The target is a DUF2470 domain-containing protein from Mesangiospermae.

Target sequence: MWVIPSEYSDAEPDPLRNFAESIVEEMNSKHAEDVHRIYSIYVESDFQATDVKMIWVDRLGFDLHVHSGEGTFAARIPFAREVSDEKGVKSSFNMMSHHAWEVEKSYAAPEFEKVELLKKVR

Starting minibinder: MSQEEILNDFIQEMKESGPPSLLSLLEGFSVEEKIEVLKEMAEFTKGSKYGEEYQKALELLNQ

Folding the sequences together gives this model.
């Protein structure tokens, strides 16, 4: 059950509540290569992932499950800024995927804080 | 050329020469919303190869 902060507008739940599952499904089914690239660039790890799935998204960031020969791990990646609706999430994913692509191609220097894998889930 | 046409041409060019297919996530956005995304992209990619392309597109859209 989601706990909605009291300062969040009256009777209003998390702004992404109605879109989160569909967004995650779209990213995993239509944009799997971009999900993998985002992992490869934004997450500090010592191993190659065999598969990466987005599990969750909310106003502050998103969660990945990272599968490998070393097991399955979770990572939480923050958005650069809080998002408030479906279009904000799509815009943020577009920006992050483009940036990761440029870093992967050596068109941009990596000037960002990488996250660490949070826990082993295997 | 209308703003919508400029945006569509820019998106097509980017699909052909560079960034990932996630630009398709923006297809439901209004012209104004797409312009705001381009402004954010220009700032986020400042100094990179594609930062200049976003800035050029914004200049065309303001004419």
């Amino acid at each position: 059950m989601w706990v909605i902060p009291s300062e969040y507008s009256d009777a209003e739940p998390d702004p992404l509540r109605n879109f989160a599952e569909s967004i995650v499904e779209e990213m995993n089914s239509k944009h799997a290569e971009d999900v993998h690239r985002i992992y490869s660039i934004y997450v500090e790890s010592d191993f190659q992932a065999t598969d990466v799935k987005m599990i969750w998204v909310d106003r502050l960031g998103f969660d990945l499950h990272v599968h490998s020969g070393e097991g399955t791990f979770a990572a939480r990646i923050p958005f650069a800024r809080e998002v408030s609706d479906e279009k904000g999430v799509k815009s943020s994913f577009n920006m992050m995927s483009h940036h990761a692509w440029e870093v992967e191609k050596s068109y941009a220097a990596p000037e960002f804080e990488k996250v660490e894998l949070l826990k082993k889930v295997r | 050329m209308s703003q919508e046409e400029i945006l569509n041409d820019f998106i097509q060019e980017m699909k052909e020469s560079g960034p990932p297919s996630l630009l398709s996530l923006l297809e439901g956005f209004s012209v104004e919303e797409k312009i705001e995304v381009l402004k954010e992209m220009a700032e986020f990619t400042k100094g990179s190869k594609y930062g200049e392309e976003y800035q050029k597109a914004l200049e065309l859209l303001n004419q």

Every structure and binding outcome here was computed, and none was measured in an experiment.

The first mutant was P19Y/P20L/S24L. In the starting binder, loop residue Pro19 rested against target His98 and Trp101, Pro20 against Trp101, and Ser24 in helix 2 grazed His31. Predicted affinity was lower, so the starting design remained the template. The model could not place the mutant with confidence. Losing both prolines may have loosened the loop, though the mutations were not tested separately.

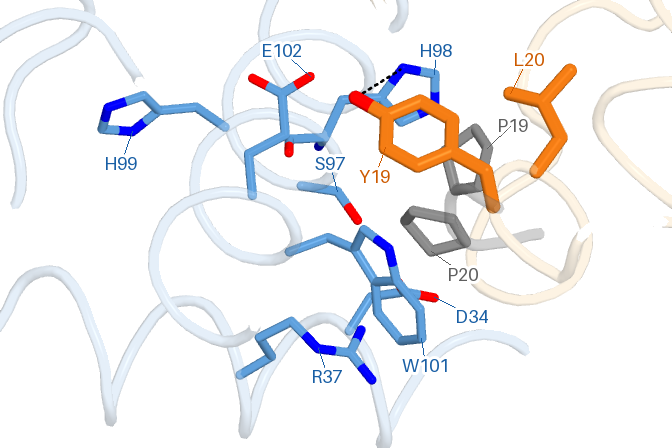
P19Y and P20L near target His98 and Trp101, with old side chains in gray, new ones in orange and target residues in blue. Here and below, any dashes link polar atoms that lie close in one sampled model; the description keeps to bonds found in a majority of the models.

E40D shortened a helix 3 glutamate that hydrogen-bonded to target Ser91. Predicted affinity was about the same, and the template was kept. Asp40 formed a salt bridge with target Arg81 and touched Met95, so the shorter acid seems to have traded one polar partner for another.

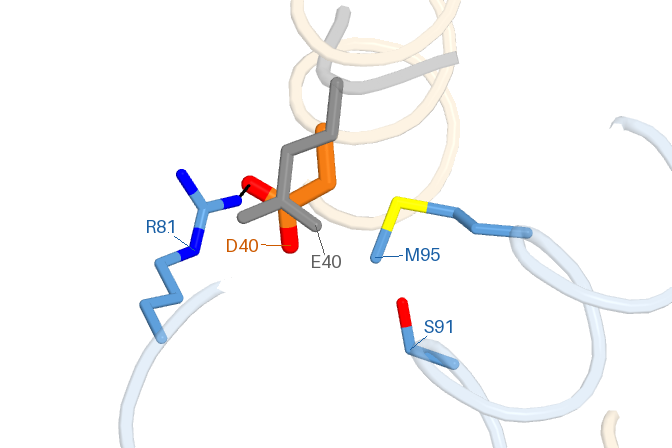
E40D with target Arg81, Ser91 and Met95.

S21T/L22P/F44Y changed the loop and helix 3 together. Ser21 had no lasting target contact, Leu22 sat among target Met27, His31, Asp34, Phe93, Asn94 and Ser97, and Phe44 lay against Met95 and His99. This mutant was more likely to bind, by the model, and became the template. Thr21 hydrogen-bonded to target Asn94 and touched Ser97 and His98. Pro22 kept most of the leucine's neighbors and added a backbone hydrogen bond to Asn94, while Tyr44 kept the phenylalanine's partners. Binder Pro20 and Ser24 also gained hydrogen bonds, to target Ser97 and Glu26 respectively. Proline and beta-branched threonine restrict the backbone and may have held the loop in a good shape, but no single mutation can take the credit.

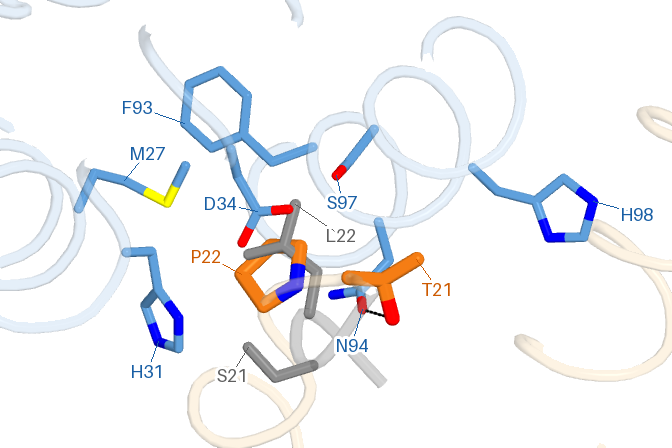
L22P and S21T with target Met27, His31, Phe93, Asn94 and His98.

S17K replaced a helix 1 serine that made no persistent contact with the target. It was computed to be unfavorable and was dropped. Lys17 made no such contact either, so the contacts do not explain the loss.

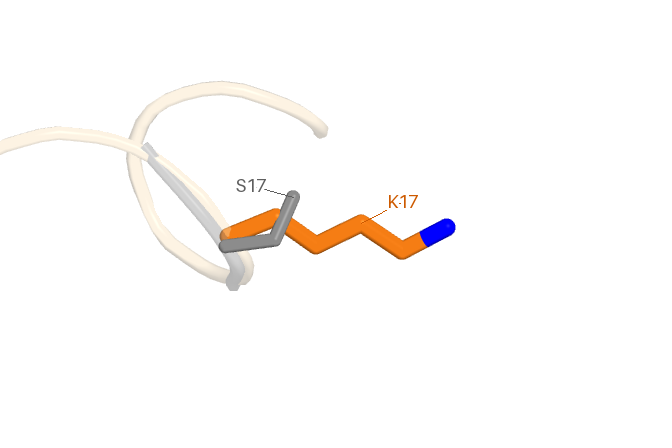
S17K, with no target residue close enough to draw.

Next came E16Q/F29L/S48E. Glu16 in helix 1 had no regular partner on the target, loop residue Phe29 leaned on target Lys87 and Lys90, and Ser48, in a later loop, hydrogen-bonded to Glu102. Predicted affinity was higher, making this the new template. Gln16 stayed off the interface, and Leu29 touched both lysines plus target Glu86. Glu48 hydrogen-bonded to target His98, though it sat near the like charge of Glu102. Elsewhere, binder Glu36 gained a salt bridge to target Lys87, and binder Tyr54 lost its hold on His98. Leucine may suit the nonpolar stems of the lysines, but the gain could have come from any of the mutations.

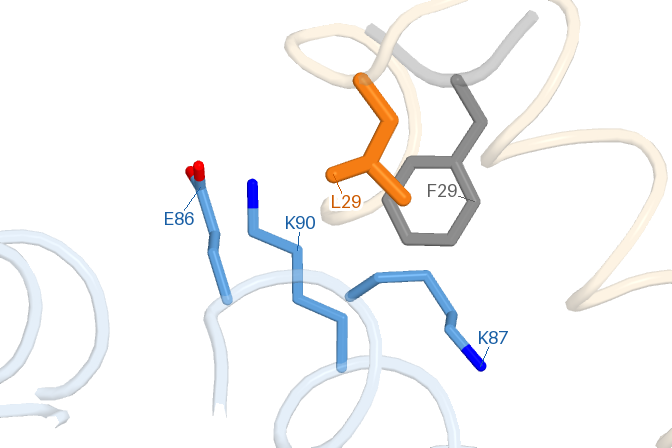
F29L with target Glu86, Lys87 and Lys90.

In L29R/V37Y/T45V, the leucine beside target Glu86, Lys87 and Lys90 was replaced along with two helix 3 residues: Val37, which touched Lys87 and Ser91, and Thr45, which touched His98. The model made this mutant much less likely to bind, and the template stood. Arg29 hydrogen-bonded to target Ser91 and the Lys87 backbone, Tyr37 met Ser91 and Asn94, and Val45 stayed on His98. However, binder Thr21 lost its hydrogen bond to target Asn94, and binder Pro22 lost Met27. The bulky tyrosine may have displaced the loop, and a positive charge beside lysines may have added to the cost.

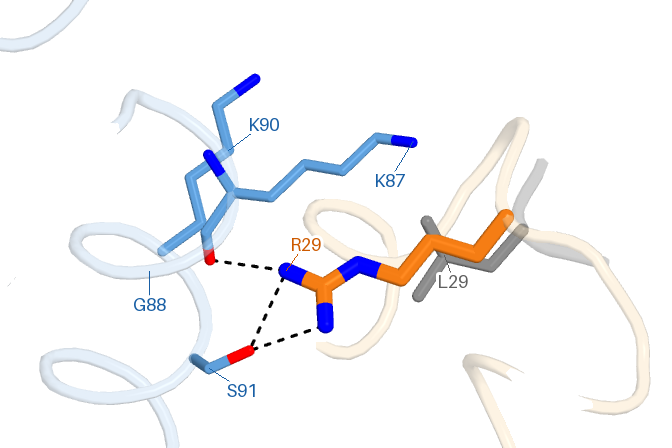
L29R with target Lys87, Lys90 and Ser91, with the old binder laid onto the new pose.

L26F/Y44D/Y50W altered Leu26 in helix 2, which only brushed target Lys90 and Asn94, Tyr44, which covered Met95 and His99, and loop residue Tyr50, which met Trp101. Predicted affinity fell sharply, and none was kept. No reliable pose emerged. A small, charged aspartate is a poor substitute for a ring against methionine, although either enlarged side chain could also have been responsible.

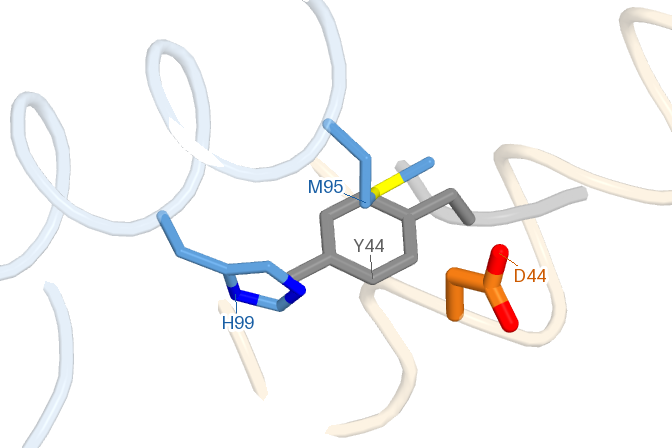
Y44D with target Met95 and His99.

P22T on its own replaced the proline nestled among target Met27, His31, Asp34, Phe93, Asn94 and Ser97, with its backbone hydrogen-bonded to Asn94. The mutation was computed to be strongly unfavorable and was discarded. Thr22 still reached Met27, His31 and Asp34 and hydrogen-bonded to Asn94, but it no longer lay against Phe93 or Ser97. Binder Thr21 lost target His98, while binder Tyr54 regained it. Since leucine had also served here, this partly hydrophobic site probably prefers a nonpolar side chain that reaches Phe93.

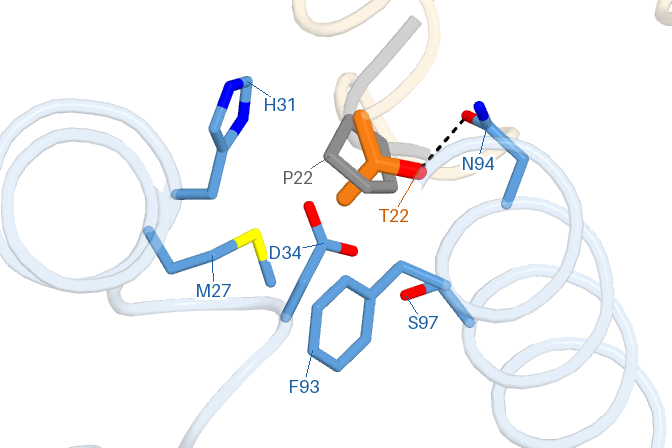
P22T with target Met27, His31, Asp34, Phe93 and Asn94.

L23E/L26I/E40Q involved Leu23 in helix 2, whose backbone hydrogen-bonded to target Asn94, the lightly touching Leu26, and Glu40, which in this template formed a salt bridge with Lys87 and also met Ser91 and Met95. Predicted affinity was far lower, leaving the template unchanged. The binder's placement was uncertain. Glutamine cannot form that salt bridge, and a charge at position 23 might disturb the binder's own core, but the effects cannot be separated.

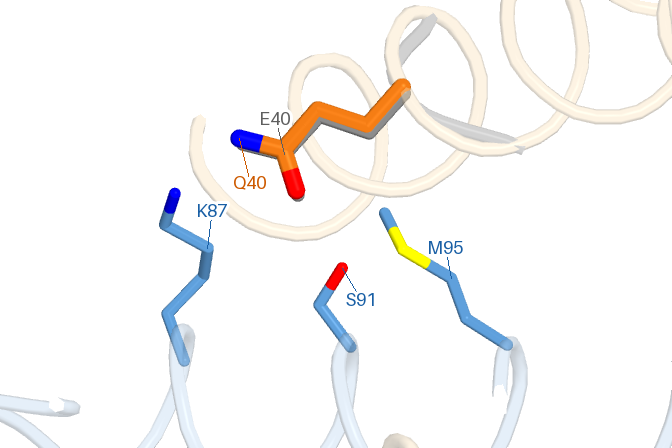
E40Q with target Lys87, Ser91 and Met95, with the mutant laid onto the template's pose.

P19T changed only the proline that lay against target His98 and Trp101. By the model, binding became much less likely, so Pro19 stayed. Thr19 touched Trp101 but not His98. Further along the loop, Thr21 lost its hydrogen bond to target Asn94 and Pro22 lost Asp34. Proline rings sit well against aromatic side chains, and this one probably also positioned the residues after it.

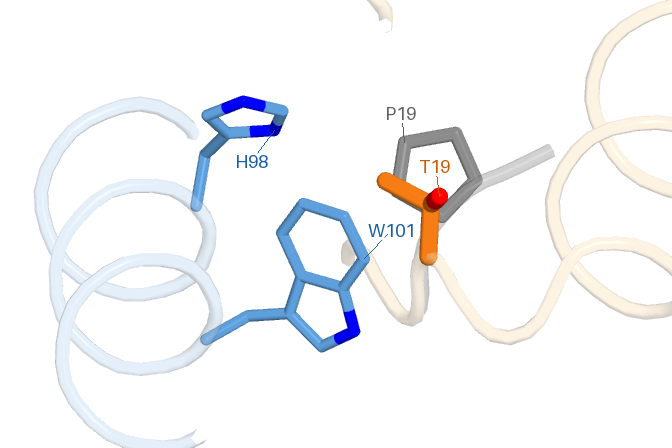
P19T with target His98 and Trp101.

P22G/L26Q/L29E replaced Pro22 in its site by target Met27 and Phe93, Leu26 at the edge of Lys90 and Asn94, and Leu29 against Glu86, Lys87 and Lys90. The combination was computed to be highly unfavorable and was not carried forward. Gly22 kept just a faint contact with Asn94, and Gln26 with Lys90. Glu29 made a salt bridge to Lys90, but binder Thr21 and Leu23 both lost their hydrogen bonds to target Asn94. The new charge pair was apparently too little to offset an emptied site and a more flexible loop.

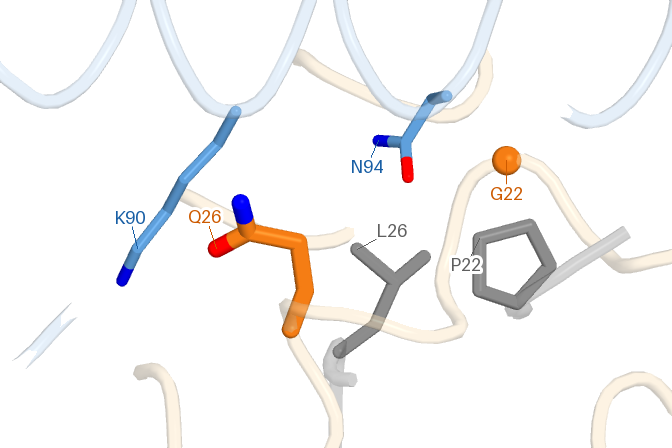
P22G and L26Q with target Lys90 and Asn94, with the old binder laid onto the new pose.

P19I/P20E/T21S rewrote a continuous stretch of the loop. Pro19 had contacted target His98 and Trp101, Pro20 had touched Arg37 and Trp101 with a backbone hydrogen bond to Ser97, and Thr21 had engaged Asn94 and His98. Predicted affinity dropped steeply, and the template was retained. The model found no convincing arrangement for the complex. All three mutations give the backbone more freedom, and P19T had already suggested that losing Pro19 could be enough.

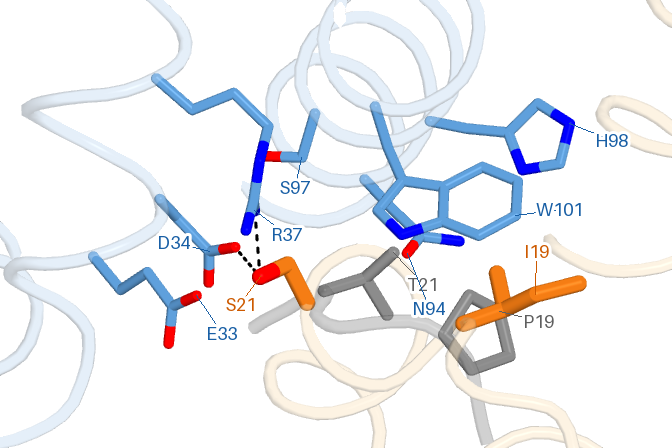
T21S and P19I near target Asn94, Ser97, His98 and Trp101.

L23N/L25Y/E33Q took in Leu23, with its backbone bond to target Asn94, Leu25 in helix 2, which fitted among Glu26, Met27, His31, Lys90 and Phe93, and Glu33 in helix 3, which lay against Lys87. This mutant was far less likely to bind, according to the model, and was set aside. It had no dependable pose. Tyrosine may be too large for the space around Leu25, though the other mutations also removed a hydrophobic side chain and a negative charge.

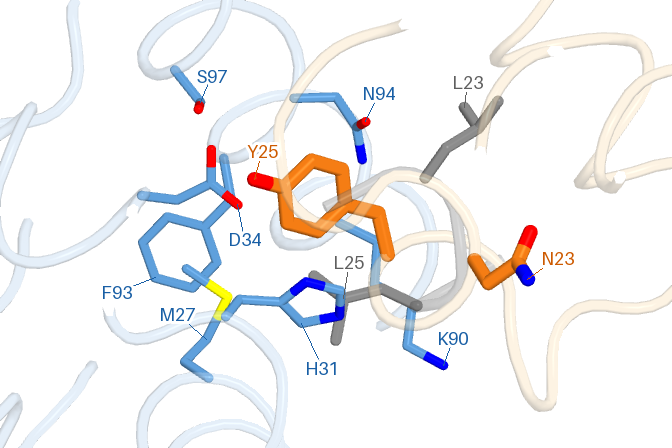
L25Y and L23N with target Met27, His31, Lys90, Phe93 and Asn94, with the mutant laid onto the template's pose.

L23Q was a single mutation at the leucine whose contact with target Asn94 ran through its backbone. Predicted affinity was much lower, and the leucine was kept. The complex could not be modelled confidently. Glutamine has the same backbone groups, so that hydrogen bond does not explain the result. Leu23 more likely supports the binder's own fold, which would also fit the mutants carrying glutamate or asparagine here.

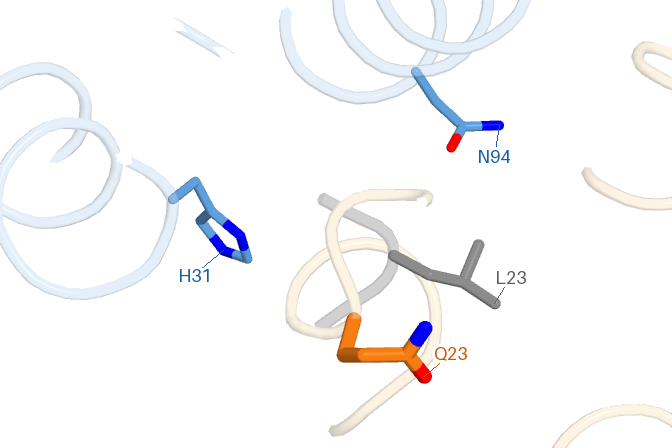
L23Q with target His31 and Asn94.

E33T put a short, neutral side chain in place of the glutamate next to target Lys87. It was computed to be very unfavorable, so the template did not change. Again the pose was unresolved. The loss might reflect weaker attraction to the lysine, which would apply to E33Q too, or threonine's poor fit in a helix.

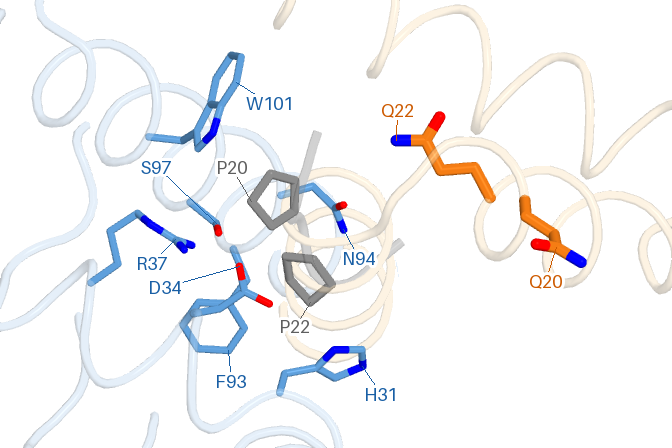
P22Q and P20Q with target His31, Phe93, Asn94, Ser97 and Trp101, with the mutant laid onto the template's pose.



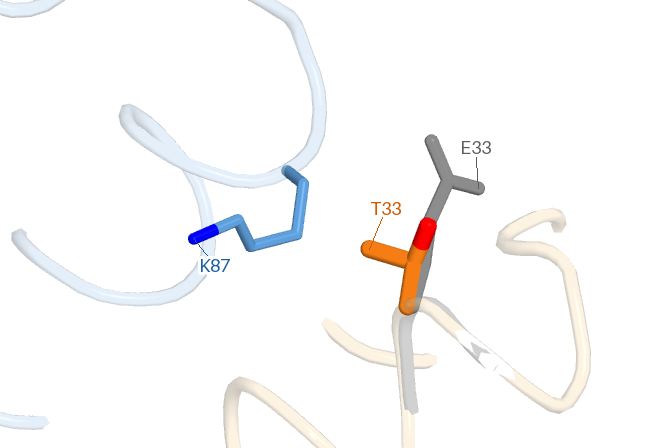
E33T with target Lys87, with the mutant laid onto the template's pose.

M1Q changed the binder's N-terminal residue, which had no sustained contact with the target. Predicted affinity was far higher, and the mutant became the template. Gln1 also stayed off the interface. Elsewhere, binder Thr21 settled against target Asn94, and binder Glu48 hydrogen-bonded to His99 and touched Ala108. Binder Pro22 lost target Ser97, Leu25 lost His31, and Leu23 lost its backbone bond to Asn94. These small shifts do not explain so large a gain, which is weak grounds for any rule about position 1.

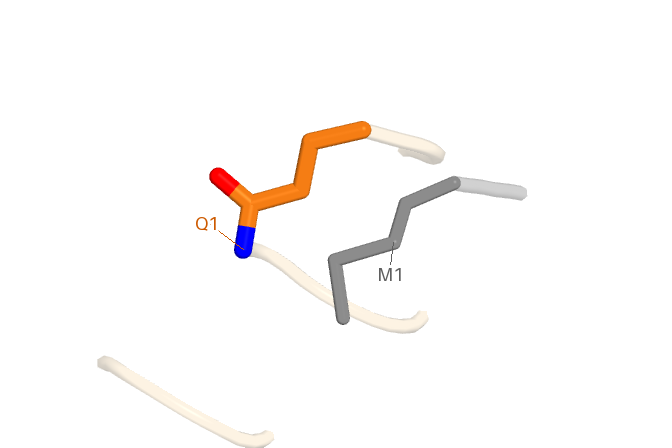
M1Q, with no target residue close enough to draw.

The best design overall carried M1Q/E16Q/S21T/L22P/F29L/F44Y/S48E. It had a confidently modelled interface and far higher predicted affinity than the starting binder.

Final sequence: QSQEEILNDFIQEMKQSGPPTPLSLLEGLSVEEKIEVLKEMAEYTKGEKYGEEYQKALELLNQ

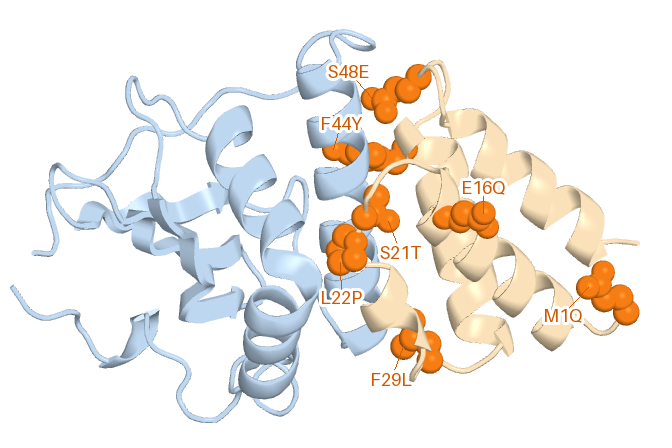
The whole final complex, with the target in pale blue, the binder in pale orange and side chains that differ from the start as orange spheres.

Against this target, the predictions favor a stiff binder loop at positions 19 to 22. Pro19 and Pro20 lie against target Trp101, Thr21 hydrogen-bonds to Asn94, and nonpolar Pro22 joins Leu25 at Met27 and Phe93. Single mutations give the clearest support for Pro19 and Pro22, and for Leu23 as a probable structural prop.

Around target Lys87 and Lys90, they favor a nonpolar residue at binder position 29, a compact one at 37, glutamate at 33 and either acid at 40. Toward the other end, the best design placed aromatic binder Tyr44 on target Met95 and His99, Tyr50 on Trp101 and Tyr107, and Met41, Thr45 and Tyr54 on His98. Many of these preferences rest on combined mutations or on contacts alone, so they are less certain.

The predictions argue against replacing the loop prolines, making binder positions 22 or 23 polar, or putting lysine at 17, and more tentatively against bulky rings at 25 or 37 and a charge at 29 or 44. New hydrogen bonds and salt bridges did not rescue mutants in which the loop lost its hold on target Asn94.